FlgD from Salmonella typhimurium, the basal-body rod modification protein, helps assemble the flagellar hook. The site considered here runs along a largely helical stretch, where nonpolar side chains are interspersed with polar ones, and reaches a charged patch near the C-terminus.

The target sequence: MSIAVNMNDPTNTGVKTTTGSGSMTGSNAADLQSSFLTLLVAQLKNQDPTNPLQNNELTTQLAQISTVSGIEKLNTTLGAISGQIDNSQSLQATTLIGHGVMVPGTTILAGKGAEEGAVTSTTPFGVELQQPADKVTATITDKDGRVVRTLEIGELRAGVHTFTWDGKQTDGTTVPNGSYNIAITASNGGTQLVAQPLQFALVQGVTKGSNGNLLDLGTYGTTTLDEVRQII

The starting design, a 79-residue minibinder with two helices: SEEEEIQEAFNEFIEKQDEEVDEAEEELQEMVDEYNEKDRSIEAYIRAIRAIKRRAKQAYQRLEELYRELVRRLREILQ

The two are predicted to dock like this:
């Protein structure tokens, strides 16, 4: 796992951040700050008053000061933190192989074996809430978008919640084998809240990605460890 | 003077940046220490990584906000 940073737009606009900037010696840092301030003031004085700097220009300018700004200090801190978190991630990730996980997604699978007396099983679903909700409703639809069941879950605290659907439609009949979608709405005091639906997936393996290890979830593709909300 | 106001705005920007980075470092270090020293289970690792990413995002957002505030103050001084 790597920690993502927001600095992905390296725009070169005339600040000489590479000249003599040897590891932020005290005088080098002050010189870079003074040079940046001078250039920023000059840019603001020369700006067409009918076309002032916009937010995307401000973001680009922030990238230019990365060597003297808190962005570079924070990147160094995150690099050190990454180094301190044990590099045993690969071994720990492999302990998940064969376990179920709850990850963002909307799929429920329903299945019934061919043997006589088999009952329909469904994969779990869930929701992650950032704040308490006094009304949570789950709507299950088939592949054609038809509603097969509505579940009134009710009140939930903030956090991760996992549920199981019995595979029965509103009329009590059992759904056919297949893939179903879950939609979750949540509100508090009539105000709609963000609710992240969660789906079940079996961890089938671990593969190497460009930014660390990925969990292989089979037909659901791959995901990173930080996407896992619960291990079952 | 105008130059004194400009320098004061920039110095405050630098101070607030340093404060945010120091606070973020302290909080991030606590998250790592808790994982490394107490519970090293895969669940704890996942919780730690998610918390670290969340705090880092907050820190970057705060630094961007501080820069926008600096530009706003400089525009007011230079009017």
């Amino acid at each position: 796992m790597s920690i993502a940073v927001n600095m992905n737009d390296p725009t070169n606009t005339g600040v000489k951040t590479t000249t003599g900037s040897g590891s932020m010696t005290g005088s080098n840092a002050a010189d870079l700050q003074s040079s940046f301030l001078t250039l920023l003031v000059a840019q603001l004085k020369n700006q067409d008053p009918t076309n002032p700097l916009q937010n995307n220009e401000l973001t680009t300018q922030l990238a230019q000061i990365s060597t003297v700004s808190g962005i570079e200090k924070l990147n160094t801190t995150l690099g050190a933190i990454s180094g301190q978190i044990d590099n045993s991630q690969s071994l720990q990730a492999t302990t998940l192989i064969g376990h179920g996980v709850m990850v963002p997604g909307t799929t429920i699978l329903a299945g019934k074996g061919a043997e006589e007396g088999a009952v329909t099983s469904t994969t779990p679903f869930g929701v992650e809430l950032q704040q308490p909700a006094d009304k949570v409703t789950a709507t299950i639809t088939d592949k054609d978008g038809r509603v097969v069941r509505t579940l009134e879950i009710g009140e939930l605290r903030a956090g991760v919640h996992t549920f199981t659907w019995d595979g029965k439609q509103t009329d009590g009949t059992t759904v056919p084998n297949g893939s179903y979608n879950i939609a979750i709405t949540a509100s508090n005091g009539g105000t709609q809240l963000v609710a992240q639906p969660l789906q079940f997936a079996l961890v089938q393996g671990v593969t190497k990605g460009s930014n660390g290890n990925l969990l292989d979830l089979g037909t659901y593709g791959t995901t990173t460890l930080d996407e896992v909300r619960q291990i079952i | 003077s105008e130059e004194e106001e400009i320098q004061e705005a920039f110095n405050e920007f630098i101070e607030k940046q340093d404060e945010e980075v120091d606070e973020a470092e302290e909080e991030l270090q606590e998250m790592v220490d808790e994982y490394n020293e107490k519970d090293r289970s895969i669940e704890a690792y996942i919780r730690a990584i998610r918390a670290i990413k969340r705090r880092a995002k907050q820190a970057y957002q705060r630094l961007e906000e501080l820069y926008r505030e600096l530009v706003r103050r400089l525009r007011e001084i230079l009017q």

Every structure and change in binding described here was predicted by computation, and none was measured. At each step, a script made one or more swaps in the parent, the best binder so far.

## Step 1: I42V and Y67H

On the binder's second helix, I42 touched target Q92 and L96, while Y67 lay against target F36, L58 and L62 and hydrogen-bonded to Q61. This form was predicted to grip about as tightly, and the parent stayed.

V42 kept its partners and added target I231. The binder shifted, with H67 meeting target A63 and T67, which may have offset the lost tyrosine contacts.

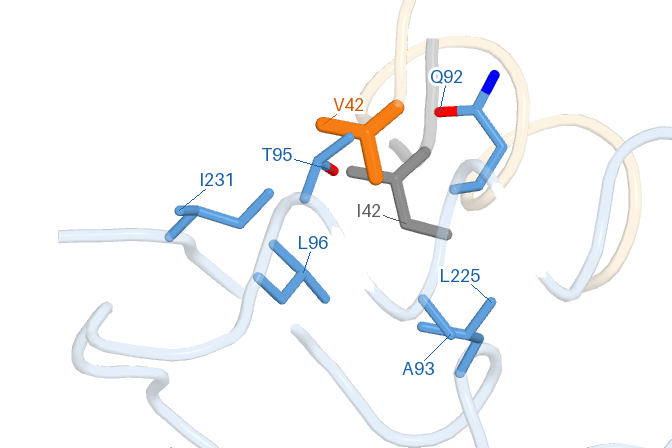
I42V near target Q92, L96 and I231, with the old side chain gray, the new one orange and target residues blue. Throughout, dashed lines are the polar contacts of just the one model drawn; the description keeps to bonds found in a majority of the models.

## Step 2: I49L, Y60Q, L63A and Y67F

Along the second helix, I49 touched target D226, Y60 and L63 shared target I71 and L74, and Y67 met target F36, L58 and L62. Given these swaps, binding was expected to be essentially unaltered, and none was kept.

Q60 retained only the hydrogen bond to target N75, and A63 only target I71. F67 spread onto target L40, L53 and I65, perhaps compensating.

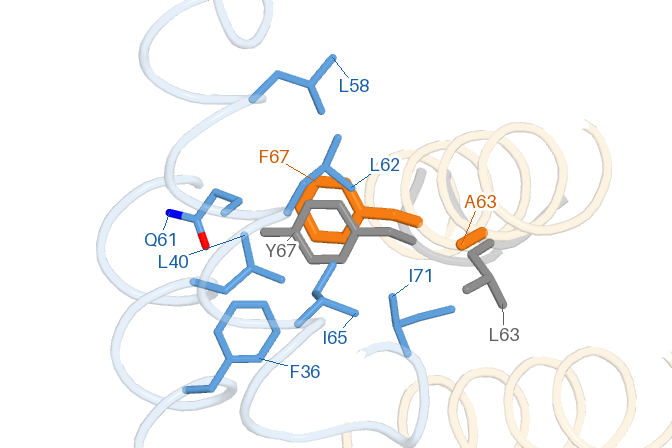
Y67F and L63A with target F36, L58, L62 and I71.

## Step 3: A24V

A24, on the binder's first helix, only grazed target L74. In the A24V variant, the modelled interaction was strengthened, and it became the parent.

V24 rested against that leucine. Its two extra methyl groups probably filled a gap and buried more nonpolar surface.

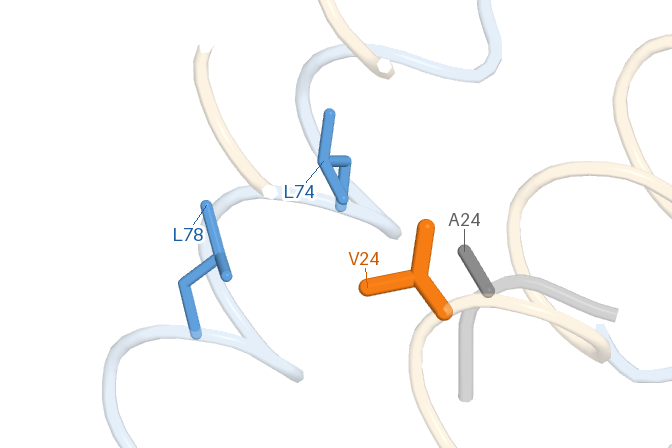
A24V beside target L74 and L78.

## Step 4: Y45W and K53R

On the second helix, Y45 contacted target I85, Q89 and L225, and K53 formed a salt bridge with target D226. The swaps reduced predicted affinity and were dropped.

W45 kept those neighbors but traded a hydrogen bond with target Q89 for one to the D86 backbone. R53 retained the salt bridge. Binder I49 lost target L225 and D226, suggesting that the added bulk disturbed nearby packing.

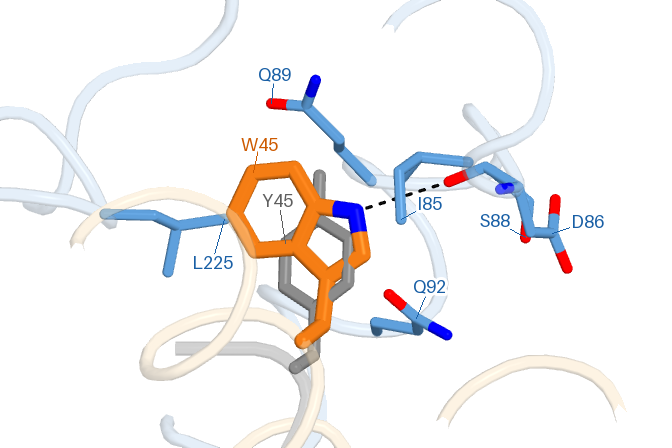
Y45W among target I85, D86, Q89 and L225.

## Step 5: N36Y and Y67H

N36, late in the first helix, brushed target Q84, while binder Y67 sat against target F36, L58 and L62. The prediction flagged this pair as possibly making no difference to affinity, so the parent stayed.

Y36 reached target I85 and hydrogen-bonded to S88 and the Q84 backbone. The binder shifted, bringing H67 to target A63, Q64 and T67. Contacts lost by binder I6 and F10 may have cancelled the gains.

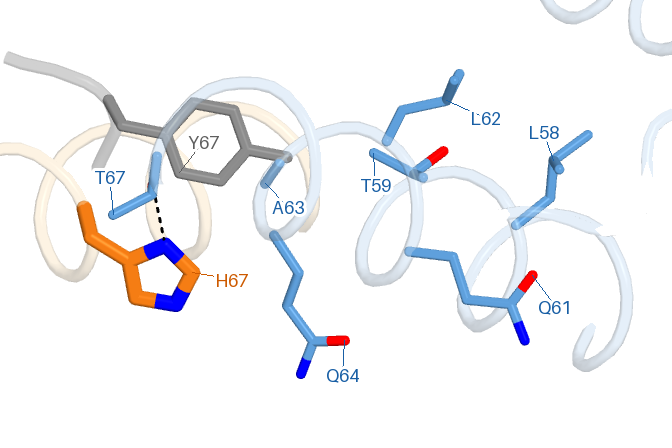
Y67H with target L58, L62, A63, Q64 and T67.

## Step 6: F10S, V32T, I46M and V71K

On the first helix, F10 touched target Q33, F36 and L37, and V32 touched target I81 and Q84. On the second, I46 met target V228 and I231, and V71 met target L40 and L58. This form was predicted to grip far less tightly and was discarded.

The binder could not be placed reliably. Making three nonpolar contact residues polar or charged is a plausible cause, but no single swap can be blamed.

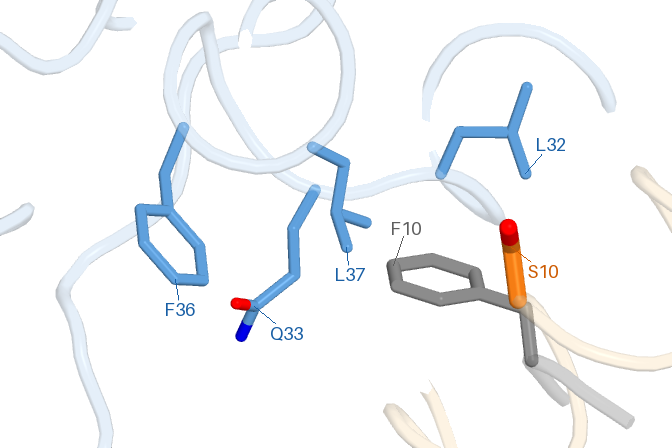
F10S with target Q33, F36 and L37.

## Step 7: I42V

Near the start of the second helix, I42 touched target Q92, L96 and I231. Given I42V, binding was expected to stay about the same, and the parent was retained.

Valine reached all three residues, so isoleucine's extra carbon appeared dispensable.

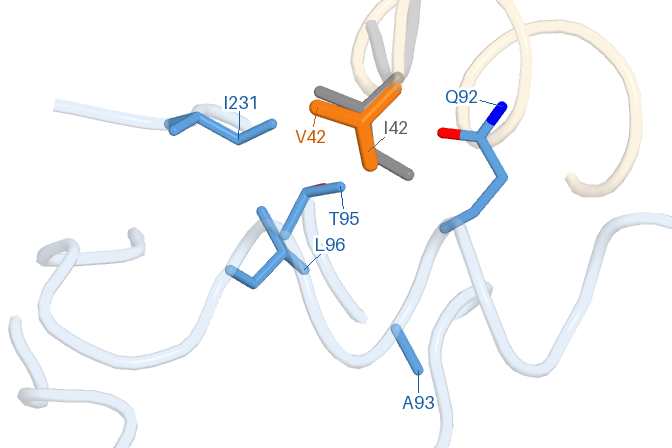
I42V beside target Q92, L96 and I231.

## Step 8: I49L

Binder I49 lay against target L225 and D226. In the I49L variant, the computed interaction was weakened, and the swap was set aside.

L49 kept target L225 but exchanged D226 for P10 and T11, while binder R40 lost its backbone hydrogen bond to target Q92. Moving the side chain's branch point may have unsettled this end of the interface.

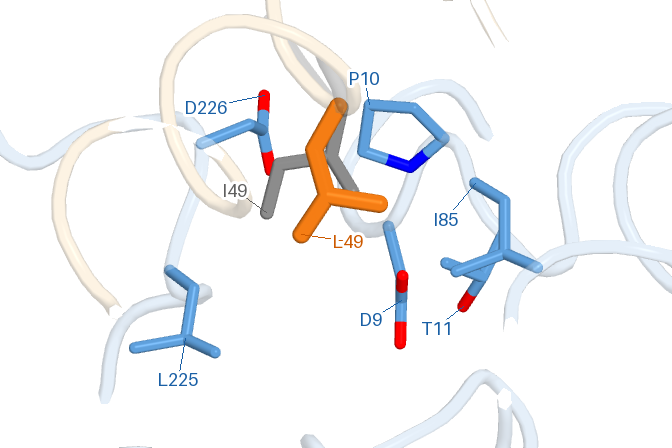
I49L with target P10, T11, L225 and D226.

## Step 9: N36Y, I42V, I49L and Y67H

In the parent, N36 grazed target Q84, and I42 touched target Q92, L96 and I231. Binder I49 met target L225 and D226, and Y67 faced the patch around target L58. Together, the swaps enhanced predicted affinity, and all four were carried forward.

The binder shifted, with H67 hydrogen-bonding to target T67 and Y36 resting on target Q84 and I85. V42 held its partners, and this time L49 kept both target L225 and D226. These swaps had been neutral or harmful when split up on the same parent, so they probably suited the shifted position as a group.

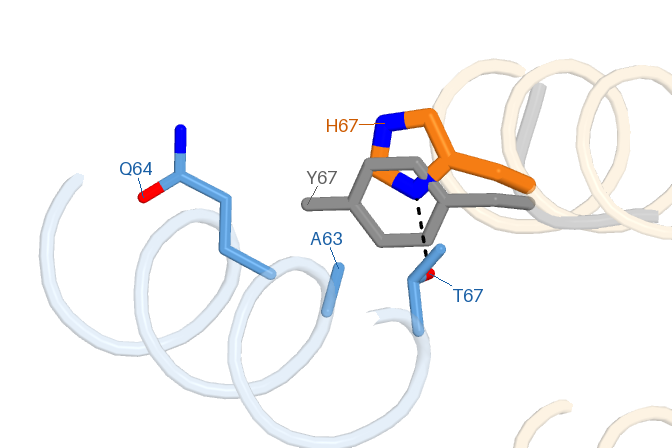
Y67H near target A63, Q64 and T67, with the old binder overlaid on the new pose.

## Step 10: Q29N, Y45N, A56F and Y60W

On the first helix, Q29 hydrogen-bonded to target Q84. On the second, Y45 nestled around target Q89 and L225, while A56 and Y60 shared target L78. The prediction flagged a possible large loss of affinity, and the parent stayed.

No dependable bound arrangement emerged. Larger rings may have crowded target L78, or the asparagines may have been too short to preserve contacts.

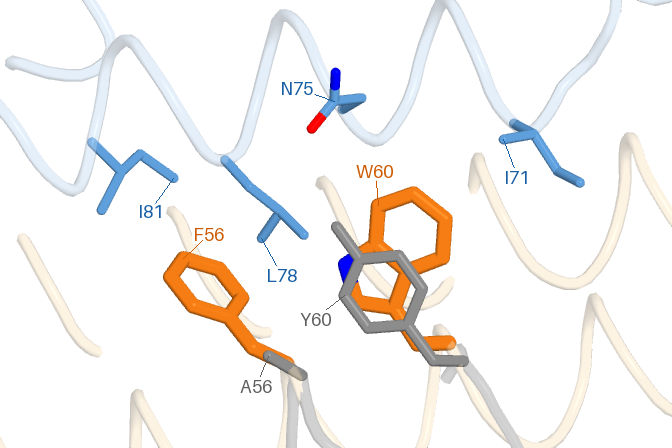
Y60W and A56F near target I71, N75, L78 and I81, with the old binder overlaid on the new pose.

## Step 11: L28I and L63F

L28 on the first helix touched target I81, and L63 on the second touched target I71 and L74. This form was predicted to grip less tightly and was not kept.

Both positions retained their partners, and F63 added target G70. These contacts do not explain the decline.

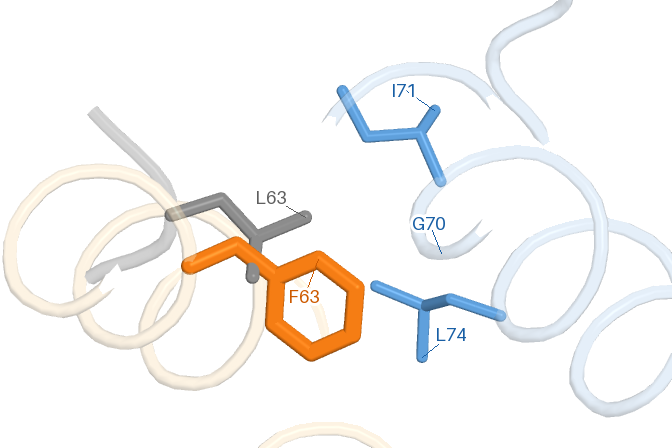
L63F beside target G70, I71 and L74.

## Step 12: R50H and A56L

On the second helix, R50 formed a salt bridge with target E128 and lay against D226 and R229. Binder A56 touched target L78. Given these swaps, binding was expected to be greatly diminished, and both were dropped.

H50 stayed beside target D226 and R229 but lost the salt bridge, consistent with histidine being mostly uncharged. L56 still touched target L78. Lost charge pairing, extra bulk at position 56, or both could be responsible.

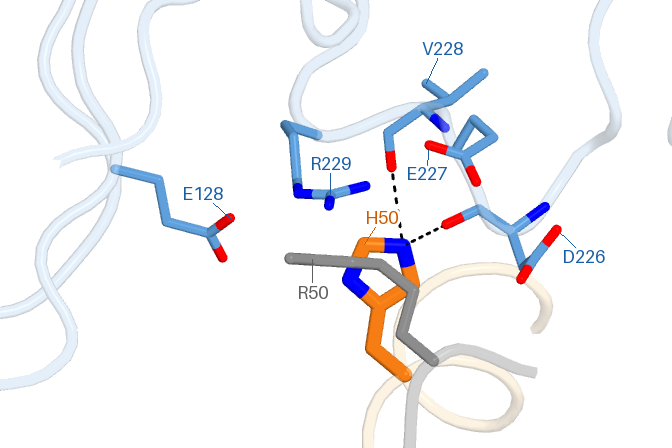
R50H with target E128, D226 and R229.

## Step 13: N11E and Y45L

N11, on the first helix, had no lasting target contact. Binder Y45 touched target I85, S88, Q89, Q92 and L225. In this variant, the modelled interaction was slightly strengthened, and it became the parent.

L45 kept target Q89, Q92 and L225, while binder L49 gained target I85 and Q89. The smaller side chain may have let its neighbor settle in. E11 still had no steady partner, though its charge could have contributed.

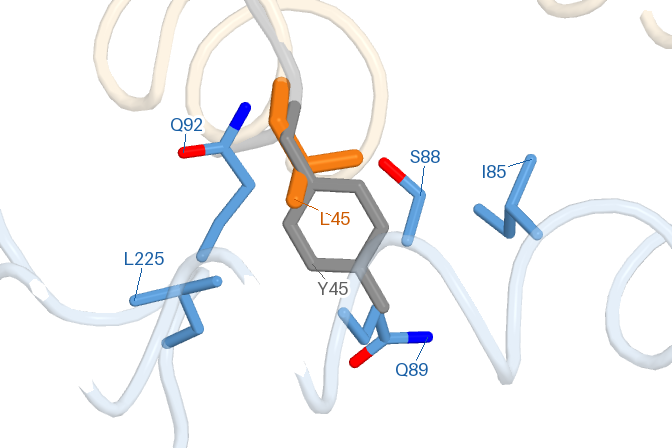
Y45L among target I85, S88, Q89, Q92 and L225.

## Step 14: V32I and H67L

Binder V32 touched target I85, while H67 met target A63 and Q64 and hydrogen-bonded to T67. The swaps were roughly neutral for predicted affinity, so the parent stayed.

I32 moved to target I81 and Q84, and L67 to target L62. New nonpolar contacts may have balanced the missing hydrogen bond.

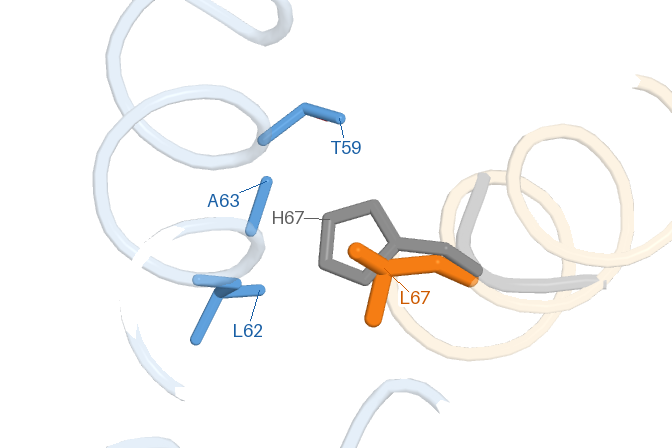
H67L near target T59, L62 and A63, with the old binder overlaid on the new pose.

## Step 15: V21F and V42N

V21 on the first helix touched target K73 and L74, and V42 on the second touched target Q92 and L96. The prediction flagged a possible steep drop in affinity, and neither swap was kept.

F21 added target G70, and N42 hydrogen-bonded to target T95, but binder V24 lost target L74. The ring may have displaced that valine, or burying a polar amide against target L96 may have been costly.

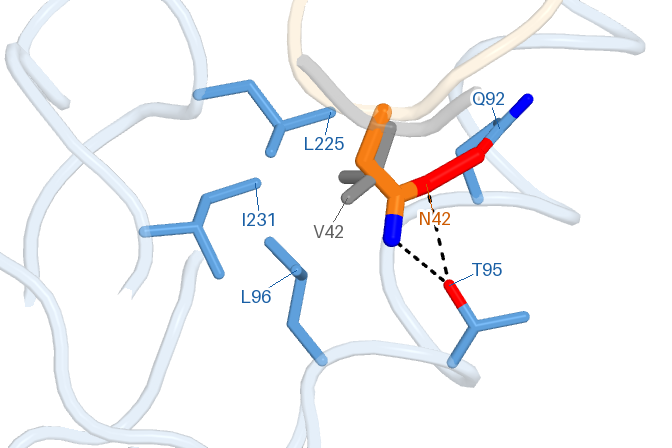
V42N with target Q92, T95, L96 and I231.

## What this target wants

The best design carried N11E, A24V, N36Y, I42V, Y45L, I49L and Y67H. It was predicted to bind far better than the start, with a confidently modelled interface.

Its sequence: SEEEEIQEAFEEFIEKQDEEVDEVEEELQEMVDEYYEKDRSVEALIRALRAIKRRAKQAYQRLEELHRELVRRLREILQ

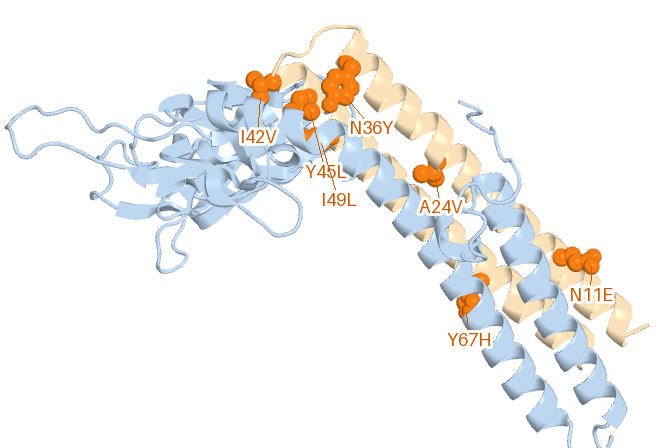
The final complex, with the target pale blue, the binder pale orange and side chains that differ from the start as orange spheres.

The predictions favor a nonpolar stripe along target I71, L74, L78, I81 and I85, supplied by binder V21, V24, L28, V32, A56, Y60 and L63. Valine at 24 has the clearest support, as the only swap to help alone. Around target Q92, L96 and L225, they favor medium-sized aliphatic side chains at binder positions 42, 45, 46 and 49. Nearby, positive charges at 50 and 53 pair with target E128, D226 and E227.

Context mattered elsewhere. Binder position 67 tolerated several side chains, and Y36, V42, L49 and H67 improved predicted binding only together.

The predictions also favor avoiding extra bulk at binder positions 21, 56 and 63, polar replacements at nonpolar contacts such as 10, 42 and 45, and loss of the charge at 50. These cautions are less certain, because each comes from swaps made in combination.